Engineer: The surface this nanobody is to cover spans helices, strands and loops of a NIPSNAP domain-containing protein from Chloroflexota, possibly one domain of a longer chain.

The target is: MAIVERRIFYGKVGKRHLLIAQMRELDGLFQQFRIPFKTRLMSDFNSGSTDRIIFETEYDNPGDLEAAEAGGFSNPEAEQTFSQWSAKLNDLILYAEVNHWQNQD

The starting nanobody is: QVQLVESGGGLVQAGDSLRLSCAASGRTSGVRTLGWFRQAPGKERERVASISRLFGFTDYADSVKGRFTISRDNAKRTLYLQMNTLKPEDTAVYYCAAATLRGNYYWGQGTQVTVSS

Predicted complex (target, then binder):
């Protein structure tokens, strides 16, 4: 069954558009390094906390974990690229929350 | 297999700051998340802070938000926990942890932090 990791990022005031663009870059990096996580990016809509966004990653089999390991966690080029990407993220958020869900479909 | 060794614990007074370090050695392949946990006597081990190894996503327990900061130095393969405005309720053994993509944990030996009033 698929596992969904949901992260809720609480953006700094005035940084929402940059945070959205930053997360779209991450999706592109997953494609570049052949990391087969499915992704979903959503922004808060009229919930009273409009500077937050949700980024989800989904994977559903051992092969996805092996590909993520090979493409990312055992790949020095990917490690360096993600490190540079992640350094920019910290300037855009106050904090984040994480939850894990198992898809029941 | 990754090996983790904590340092920097000690006895401090309420309001003080303390910085914990965790030196990582060995193979880090498959490590998804690095983090700090703590365990006070008679309580369950609880997550304090974590950082995604590749993506830099941080997460903090509510009790430490705004006071503690997790960080790392890639060149030194070292994870840090900066603890500011310490309170007696922060007294615990602090553990460095590495979580794998497969859900396994590797733990350090722990370092004692004691905060007196």
């Amino acid at each position: 069954m698929a596992i969904v990791e949901r992260r809720i990022f609480y953006g700094k005031v005035g940084k929402r558009h940059l945070l959205i663009a930053q997360m779209r870059e991450l999706d592109g990096l997953f494609q570049q390094f052949r990391i087969p996580f499915k992704t979903r990016l959503m922004s808060d809509f009229n919930s009273g906390s409009t500077d937050r966004i949700i980024f989800e990653t989904e994977y559903d089999n051992p092969g996805d974990l092996e590909a993520a390991e090979a493409g990312g966690f055992s790949n020095p080029e990917a490690e360096q690229t993600f490190s540079q990407w992640s350094a920019k993220l910290n300037d855009l958020i106050l904090y984040a929350e994480v939850n894990h869900w198992q898809n029941q479909d | 297999q990754v090996q983790l060794v904590e340092s920097g614990g000690g006895l401090v007074q309420a309001g003080d700051s303390l910085r914990l370090s965790c030196a990582a050695s060995g193979r880090t392949s498959g490590v998804r998340t690095l983090g700090w946990f703590r365990q006070a006597p008679g309580k369950e081990r609880e997550r304090v802070a974590s950082i995604s190894r590749l993506f830099g996503f941080t997460d903090y327990a509510d009790s430490v938000k705004g006071r503690f900061t997790i960080s790392r130095d890639n060149a030194k393969r070292t994870l840090y926990l900066q603890m500011n405005t310490l309170k007696p309720e922060d007294t615990a053994v602090y553990y460095c942890a590495a979580a794998t993509l497969r859900g396994n944990y590797y733990w350090g030996q722990g370092t004692q932090v004691t905060v007196s009033s």

Analyst: Every structure and outcome here is a model's prediction, not a measurement. Numbering is sequential along each chain, with no antibody scheme. Each trial is compared with the parent sequence, the best design so far.

Engineer: The first trial puts leucine in place of the binder's Ser29 in CDR1, and lysine in place of Arg53 and arginine in place of Phe55 in CDR2. The starting design has no reliable pose, so their contacts are unknown. Is this bad news for binding?

Analyst: Yes, predicted binding weakens. The variant cannot be placed reliably either, so no contact explains why.

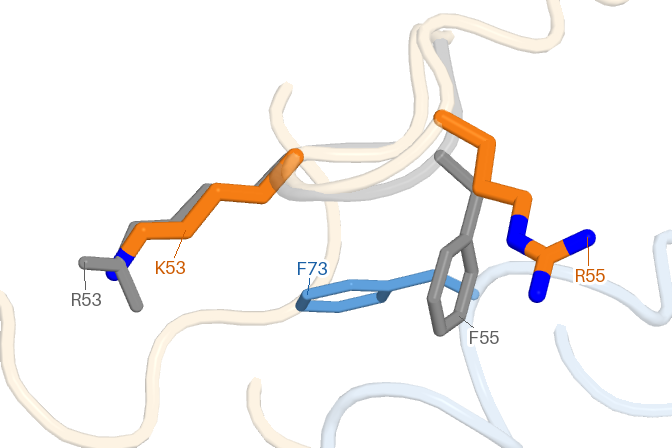
Binder Arg55 and Lys53 near target Phe73, with the old binder laid onto the new pose, old side chains gray, new ones orange and target residues blue. Each close-up shows one of several predicted models, with close polar atoms joined by dashes; a bond that most other predictions lack is treated as absent in the text.

Engineer: Explain briefly what glutamine in place of Arg53, arginine in place of Leu54 and tryptophan in place of Phe55 do to binding.

Analyst: These CDR2 edits erode predicted binding. The pose stays uncertain, and so does the cause.

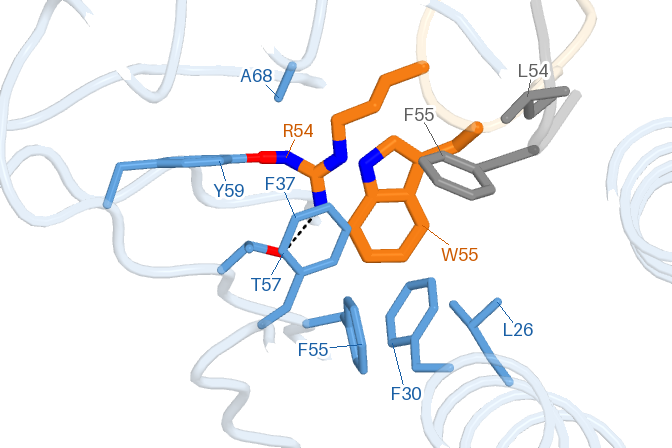
Binder Trp55 and Arg54 with target residues including Leu26, Phe30 and Phe37.

Engineer: True or false: with tyrosine in place of Arg53 and asparagine in place of Arg102 in CDR3, the variant binds less tightly.

Analyst: False; predicted binding is roughly equal. Without a dependable pose, that says little about either arginine.

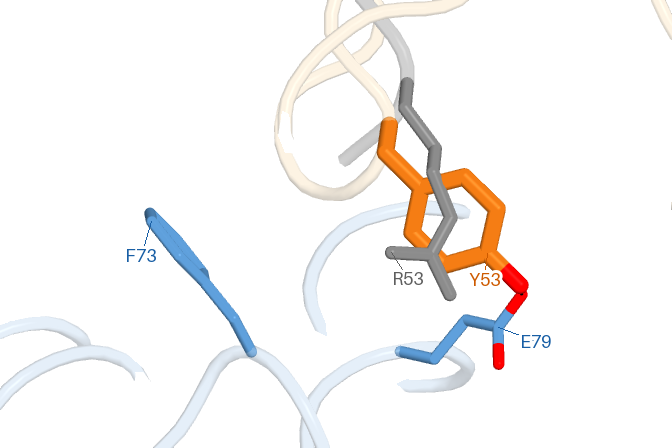
Binder Tyr53 with target Phe73 and Glu79.

Engineer: Describe the change in affinity with tyrosine in place of Phe57 in CDR2 and valine in place of Leu101 in CDR3.

Analyst: Predicted affinity falls, again with no trustworthy contacts to interpret.

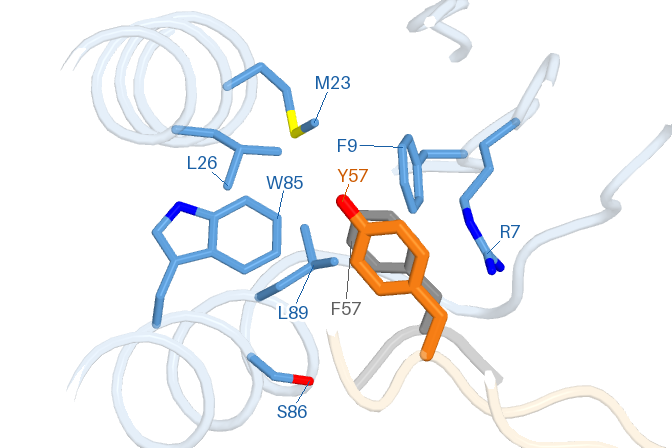
Binder Tyr57 with target Arg7, Phe9, Leu26, Trp85 and their neighbours.

Engineer: Does isoleucine in place of Phe55, with tyrosine in place of Leu101, make a stronger binder?

Analyst: Yes, far stronger in the prediction, and a confident pose appears. Ile55 nestles against the target's Leu26, Phe30 and Trp85, and a backbone hydrogen bond links it to Ser86. Tyr101 lies against target Tyr59, Pro62 and Leu65, with a backbone hydrogen bond to Tyr59. A compact branched side chain and a broad ring plausibly suit these hydrophobic patches, though neither edit is tested alone. Both carry forward.

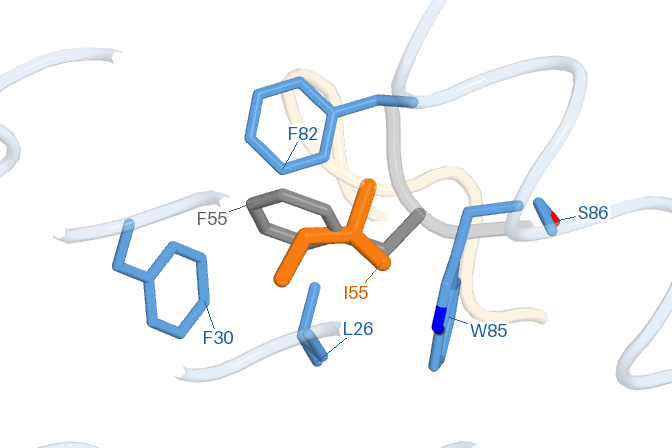
Binder Ile55 with target Leu26, Phe30, Phe82, Trp85 and Ser86.

Engineer: Now take asparagine in place of Leu54, proline in place of Asp59 and proline in place of Arg102. Leu54 sits against target Ile35, Phe73 and Phe82, and Asp59 against Val98. Arg102 touches Pro62 and forms a salt bridge with Glu66. Is this bad news?

Analyst: Yes, predicted binding drops sharply and the pose becomes unreliable. Asparagine is a polar substitute in a greasy site, and prolines constrain the backbone while removing both charges. Any of these could contribute.

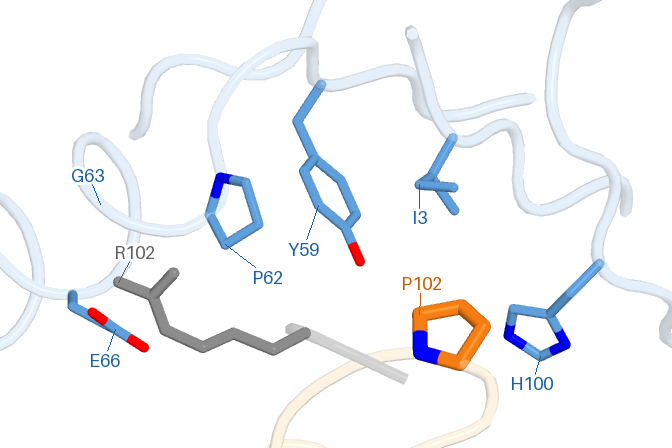
Binder Pro102 near target Pro62 and Glu66, with the variant laid onto the earlier design's pose.

Engineer: How does binding change with lysine in place of Gly30, arginine in place of Leu54 and methionine in place of Arg102? Gly30, in CDR1, has a backbone hydrogen bond to target Glu69.

Analyst: Predicted binding erodes badly. Lys30 finds no lasting partner. Arg54 keeps target Phe73 and pairs with Glu79, but leaves Ile35 and Phe82. Met102 keeps Pro62 without the salt bridge, and the binder's Tyr101 loses target Tyr59. The new charge pair apparently cannot repay these losses.

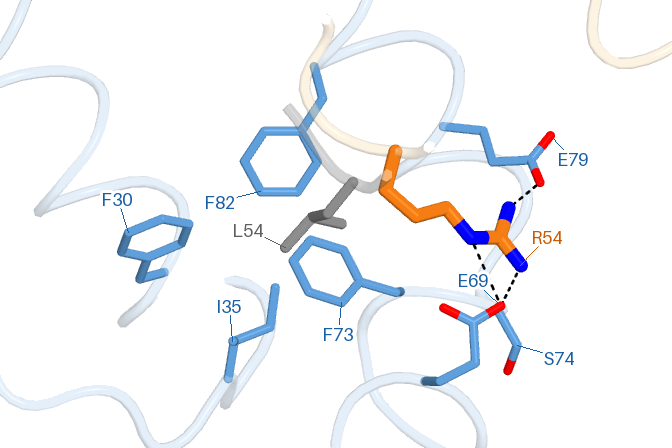
Binder Arg54 with target residues including Ile35, Phe73, Glu79 and Phe82.

Engineer: Consider lysine in place of Arg32, leucine in place of Phe57 and phenylalanine in place of Tyr101. Arg32, in CDR1, touches and hydrogen-bonds to target His100. Phe57 sits among Arg7, Phe9, Leu26, Trp85 and Leu89, and Tyr101 against Tyr59, Pro62 and Leu65. True or false: binding loosens.

Analyst: True, it is predicted to bind much less tightly. Lys32 keeps the hydrogen bond and touches target Tyr59, but Leu57 no longer reaches Leu26 or Leu89. Phe101 gains Phe37 and Phe73 while losing Pro62 and the backbone bond to Tyr59, and the binder's Arg102 loses its salt bridge. An underfilled pocket at binder position 57 is one plausible cause.

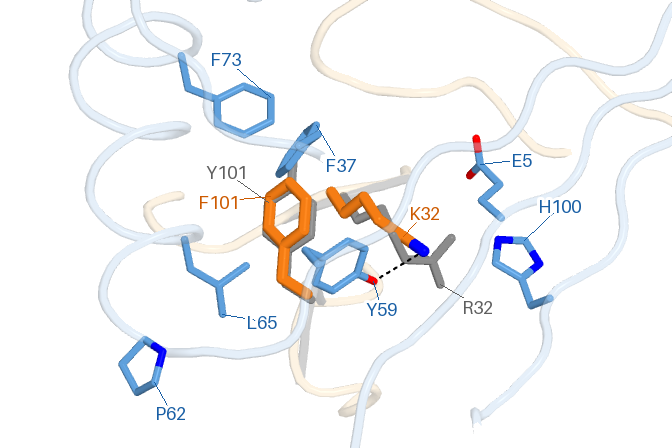
Binder Phe101 and Lys32 with target residues including Phe37, Tyr59, Leu65 and His100.

Engineer: Describe the change in affinity with serine in place of Gly30 and tyrosine in place of Thr33. Gly30 has its bond to target Glu69, while Thr33, also in CDR1, has no consistent partner.

Analyst: Predicted affinity holds about steady. Ser30 touches target Glu66 instead. Tyr33 hydrogen-bonds to Glu5 and rests on His100, which the binder's Arg32 lets go. Gains and losses seem to cancel, and the parent sequence stays.

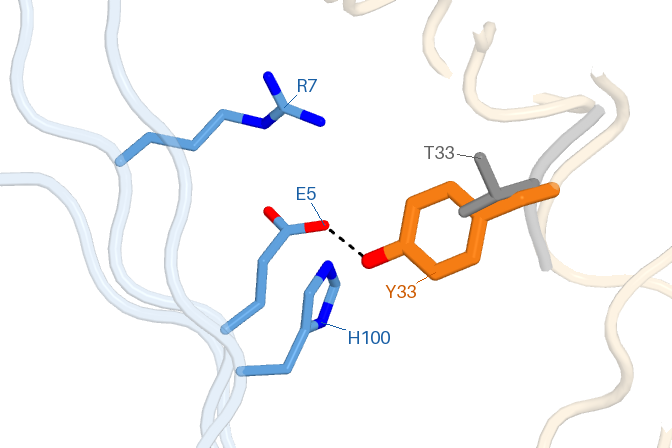
Binder Tyr33 with target Glu5, Arg7 and His100.

Engineer: Is the binder stronger with isoleucine in place of Gly56 and serine in place of Phe57? Gly56 only grazes target Ser86, while Phe57 occupies the pocket by Phe9 and Trp85.

Analyst: No, it is predicted to be far weaker, with no dependable pose. Serine probably leaves that pocket empty, and isoleucine may crowd a turn that glycine accommodates.

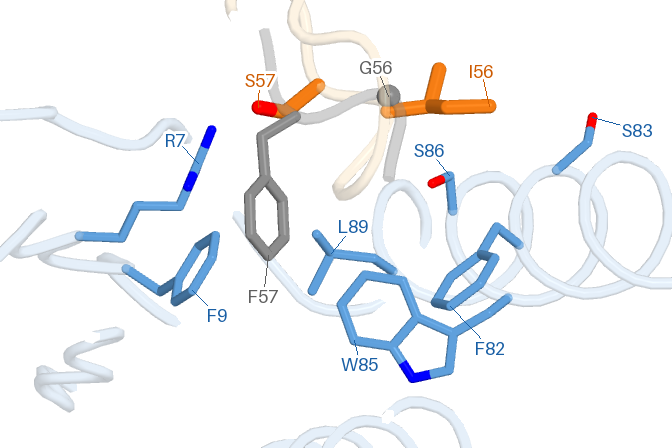
Binder Ser57 and Ile56 with target residues including Phe9, Trp85, Ser86 and Leu89.

Engineer: Is tyrosine in place of Ser29, with leucine in place of Arg102, bad news? Ser29 just brushes target Glu69, and Arg102 meets Pro62 and Glu66.

Analyst: Yes, the predicted loss is large. Tyr29 touches target Ala70, and Leu102 keeps Pro62 but cannot form a salt bridge. The binder's Phe57 also slips off target Leu26. As with methionine, losing the charge beside an acidic helix may matter, though that edit is not isolated.

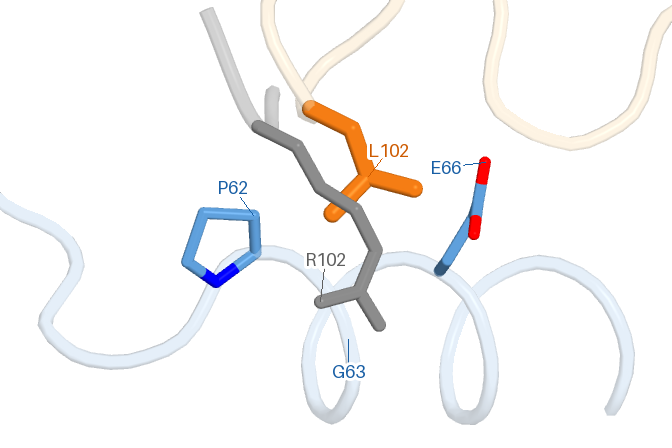
Binder Leu102 with target Pro62, Gly63 and Glu66.

Engineer: Explain the effect of phenylalanine in place of Leu54, phenylalanine in place of Gly56 and threonine in place of Tyr101. The old residues lie by target Phe73, Ser86 and Tyr59, respectively.

Analyst: Predicted binding erodes severely, and the binder no longer settles confidently. The added rings may overfill the space around CDR2, while threonine offers much less surface than tyrosine.

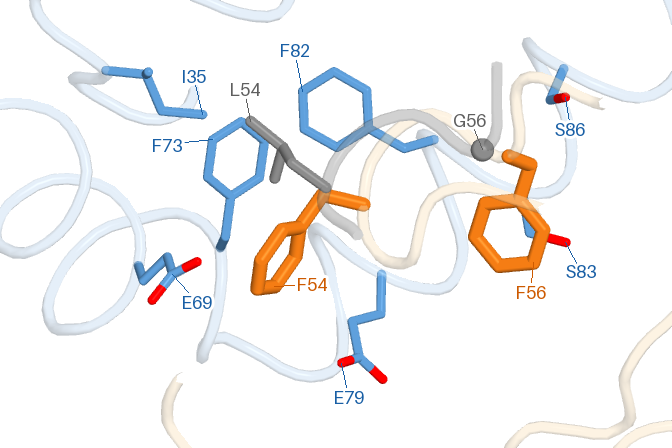
Binder Phe54 and Phe56 with target residues including Ile35, Phe73, Phe82 and Ser86.

Engineer: Next comes tyrosine in place of Ile55, which contacts target Leu26, Phe30, Trp85 and Ser86, with alanine in place of Gly56, beside Ser86. True or false: binding is less tight.

Analyst: True, and by a wide predicted margin. Tyr55 keeps Leu26 and Phe30, trades Trp85 for Phe82 and hydrogen-bonds to Glu5. Both new residues have backbone bonds to Ser86. Across the interface, however, the binder's Tyr101 and Arg102 lose target Pro62, and the Glu66 salt bridge breaks. Extra bulk in CDR2 may shift the whole binder.

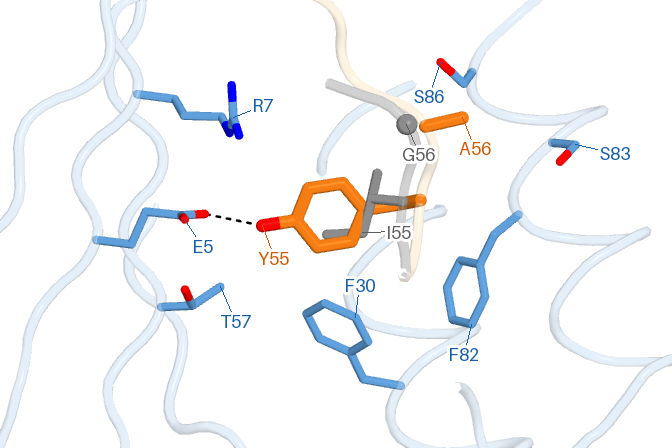
Binder Tyr55 and Ala56 with target residues including Glu5, Phe30, Phe82 and Ser86.

Engineer: Describe the change in affinity with serine in place of Gly30, lysine in place of Arg32 and tyrosine in place of Thr33. Gly30 bonds to target Glu69 and Arg32 to His100, while Thr33 is unengaged.

Analyst: Predicted affinity rises, and all three edits carry forward. Ser30 rests on target Glu69, Lys32 forms a salt bridge with Glu5, and Tyr33 hydrogen-bonds to Glu5 and Arg7. The binder's Ser29 also engages the target, although Arg53 loses a salt bridge to Glu69 and CDR3 loses Pro62. Ser30 and Tyr33 without the lysine make little difference, so Lys32 tips the balance here, perhaps by joining Tyr33 at Glu5. Its earlier appearance in a weaker design suggests that its company matters.

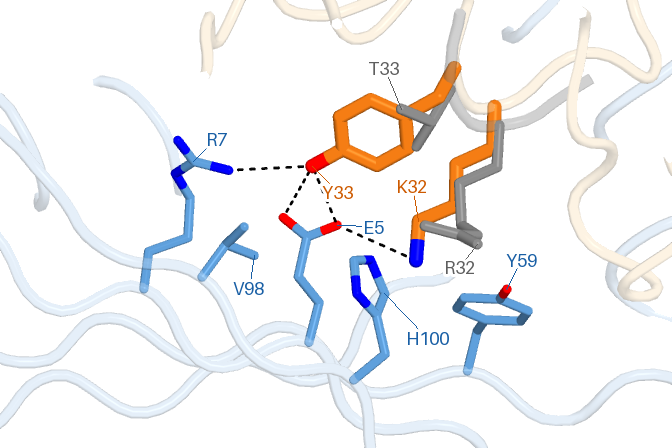
Binder Lys32 and Tyr33 with target Glu5, Arg7, Tyr59, Val98 and His100.

Engineer: Do alanine in place of Ser29, histidine in place of Ser52 and serine in place of Ala99 make a stronger binder? Ser29 now touches target Glu69, Phe73 and Ser74 and hydrogen-bonds to the Glu69 backbone. Ser52 in CDR2 and Ala99 in CDR3 have no regular partners.

Analyst: Yes, it is predicted to be stronger, and becomes the parent sequence. Ala29 keeps the packing without the hydrogen bond, His52 only skims target Glu5, and Ser99 stays unengaged. The binder's Phe57 gains target Met23 and its framework Asn74 gains Glu79, while Ile55 loses its Ser86 bond and Asp59 leaves Val98. These contacts do not clearly explain the gain.

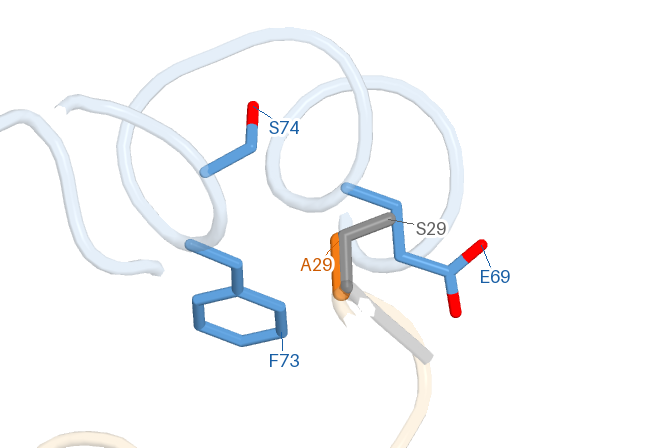
Binder Ala29 with target Glu69, Phe73 and Ser74.

Engineer: Is asparagine in place of Tyr33, with lysine in place of Arg102, bad news? Tyr33 bonds to target Glu5 and Arg7, and Arg102 now pairs with Glu69.

Analyst: Yes, predicted binding falls steeply. Asn33 makes no stable contact, probably being too short. Lys102 touches target Pro62 and pairs with Glu66 instead, while the binder's Arg27, Ala29 and Ser30 all lose Glu69. Keeping the positive charge does not rescue this pair of edits.

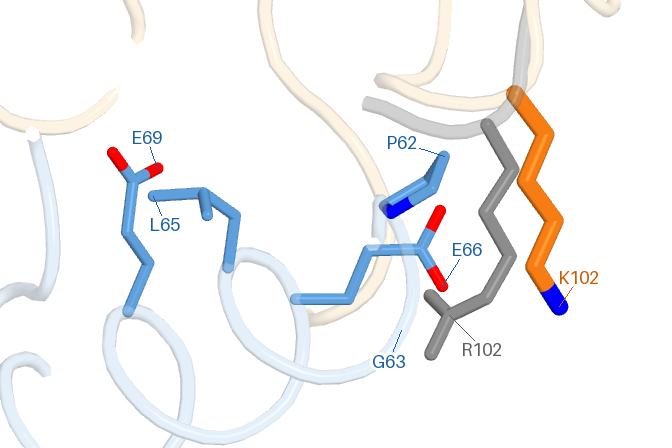
Binder Lys102 with target residues including Pro62, Glu66 and Glu69.

Engineer: Which design comes out best overall?

Analyst: The one carrying Ala29, Ser30, Lys32, Tyr33, His52, Ile55, Ser99 and Tyr101. It has a confident modelled interface and is predicted to bind far better than the start.

Its sequence is: QVQLVESGGGLVQAGDSLRLSCAASGRTASVKYLGWFRQAPGKERERVASIHRLIGFTDYADSVKGRFTISRDNAKRTLYLQMNTLKPEDTAVYYCAASTYRGNYYWGQGTQVTVSS

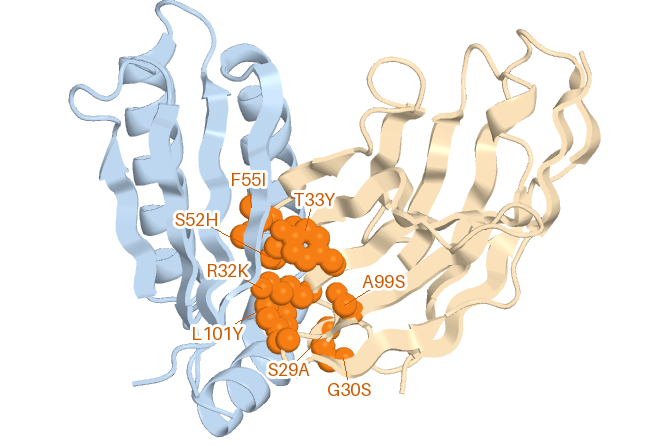
The whole final complex, with the target pale blue, the binder pale orange and side chains that differ from the start as orange spheres.

Engineer: What does this target want from a binder?

Analyst: The predictions favor a closely fitted hydrophobic CDR2: Leu54 against target Ile35, Phe73 and Phe82, Ile55 against Leu26, Phe30 and Trp85, and Phe57 in the pocket around Phe9, Met23 and Leu89. In CDR3 they favor Tyr101 across target Phe37, Tyr59, Leu65 and Phe73.

Around that core they favor complementary polar groups. Binder Lys32 and Tyr33 meet target Glu5, Tyr33 and Asp59 meet Arg7, Arg27 and Arg102 meet Glu69, and Arg53 meets Glu79. Small residues at binder positions 29 and 30 fit beside target Glu69.

Since the edits come in groups, the cautions are inferences. In the binder, the predictions argue against polar or bulkier residues at 54, large rings or arginine at 55, any side chain at 56, smaller residues at 57 or 101, asparagine at 33, and replacing Arg102 once the pose is established.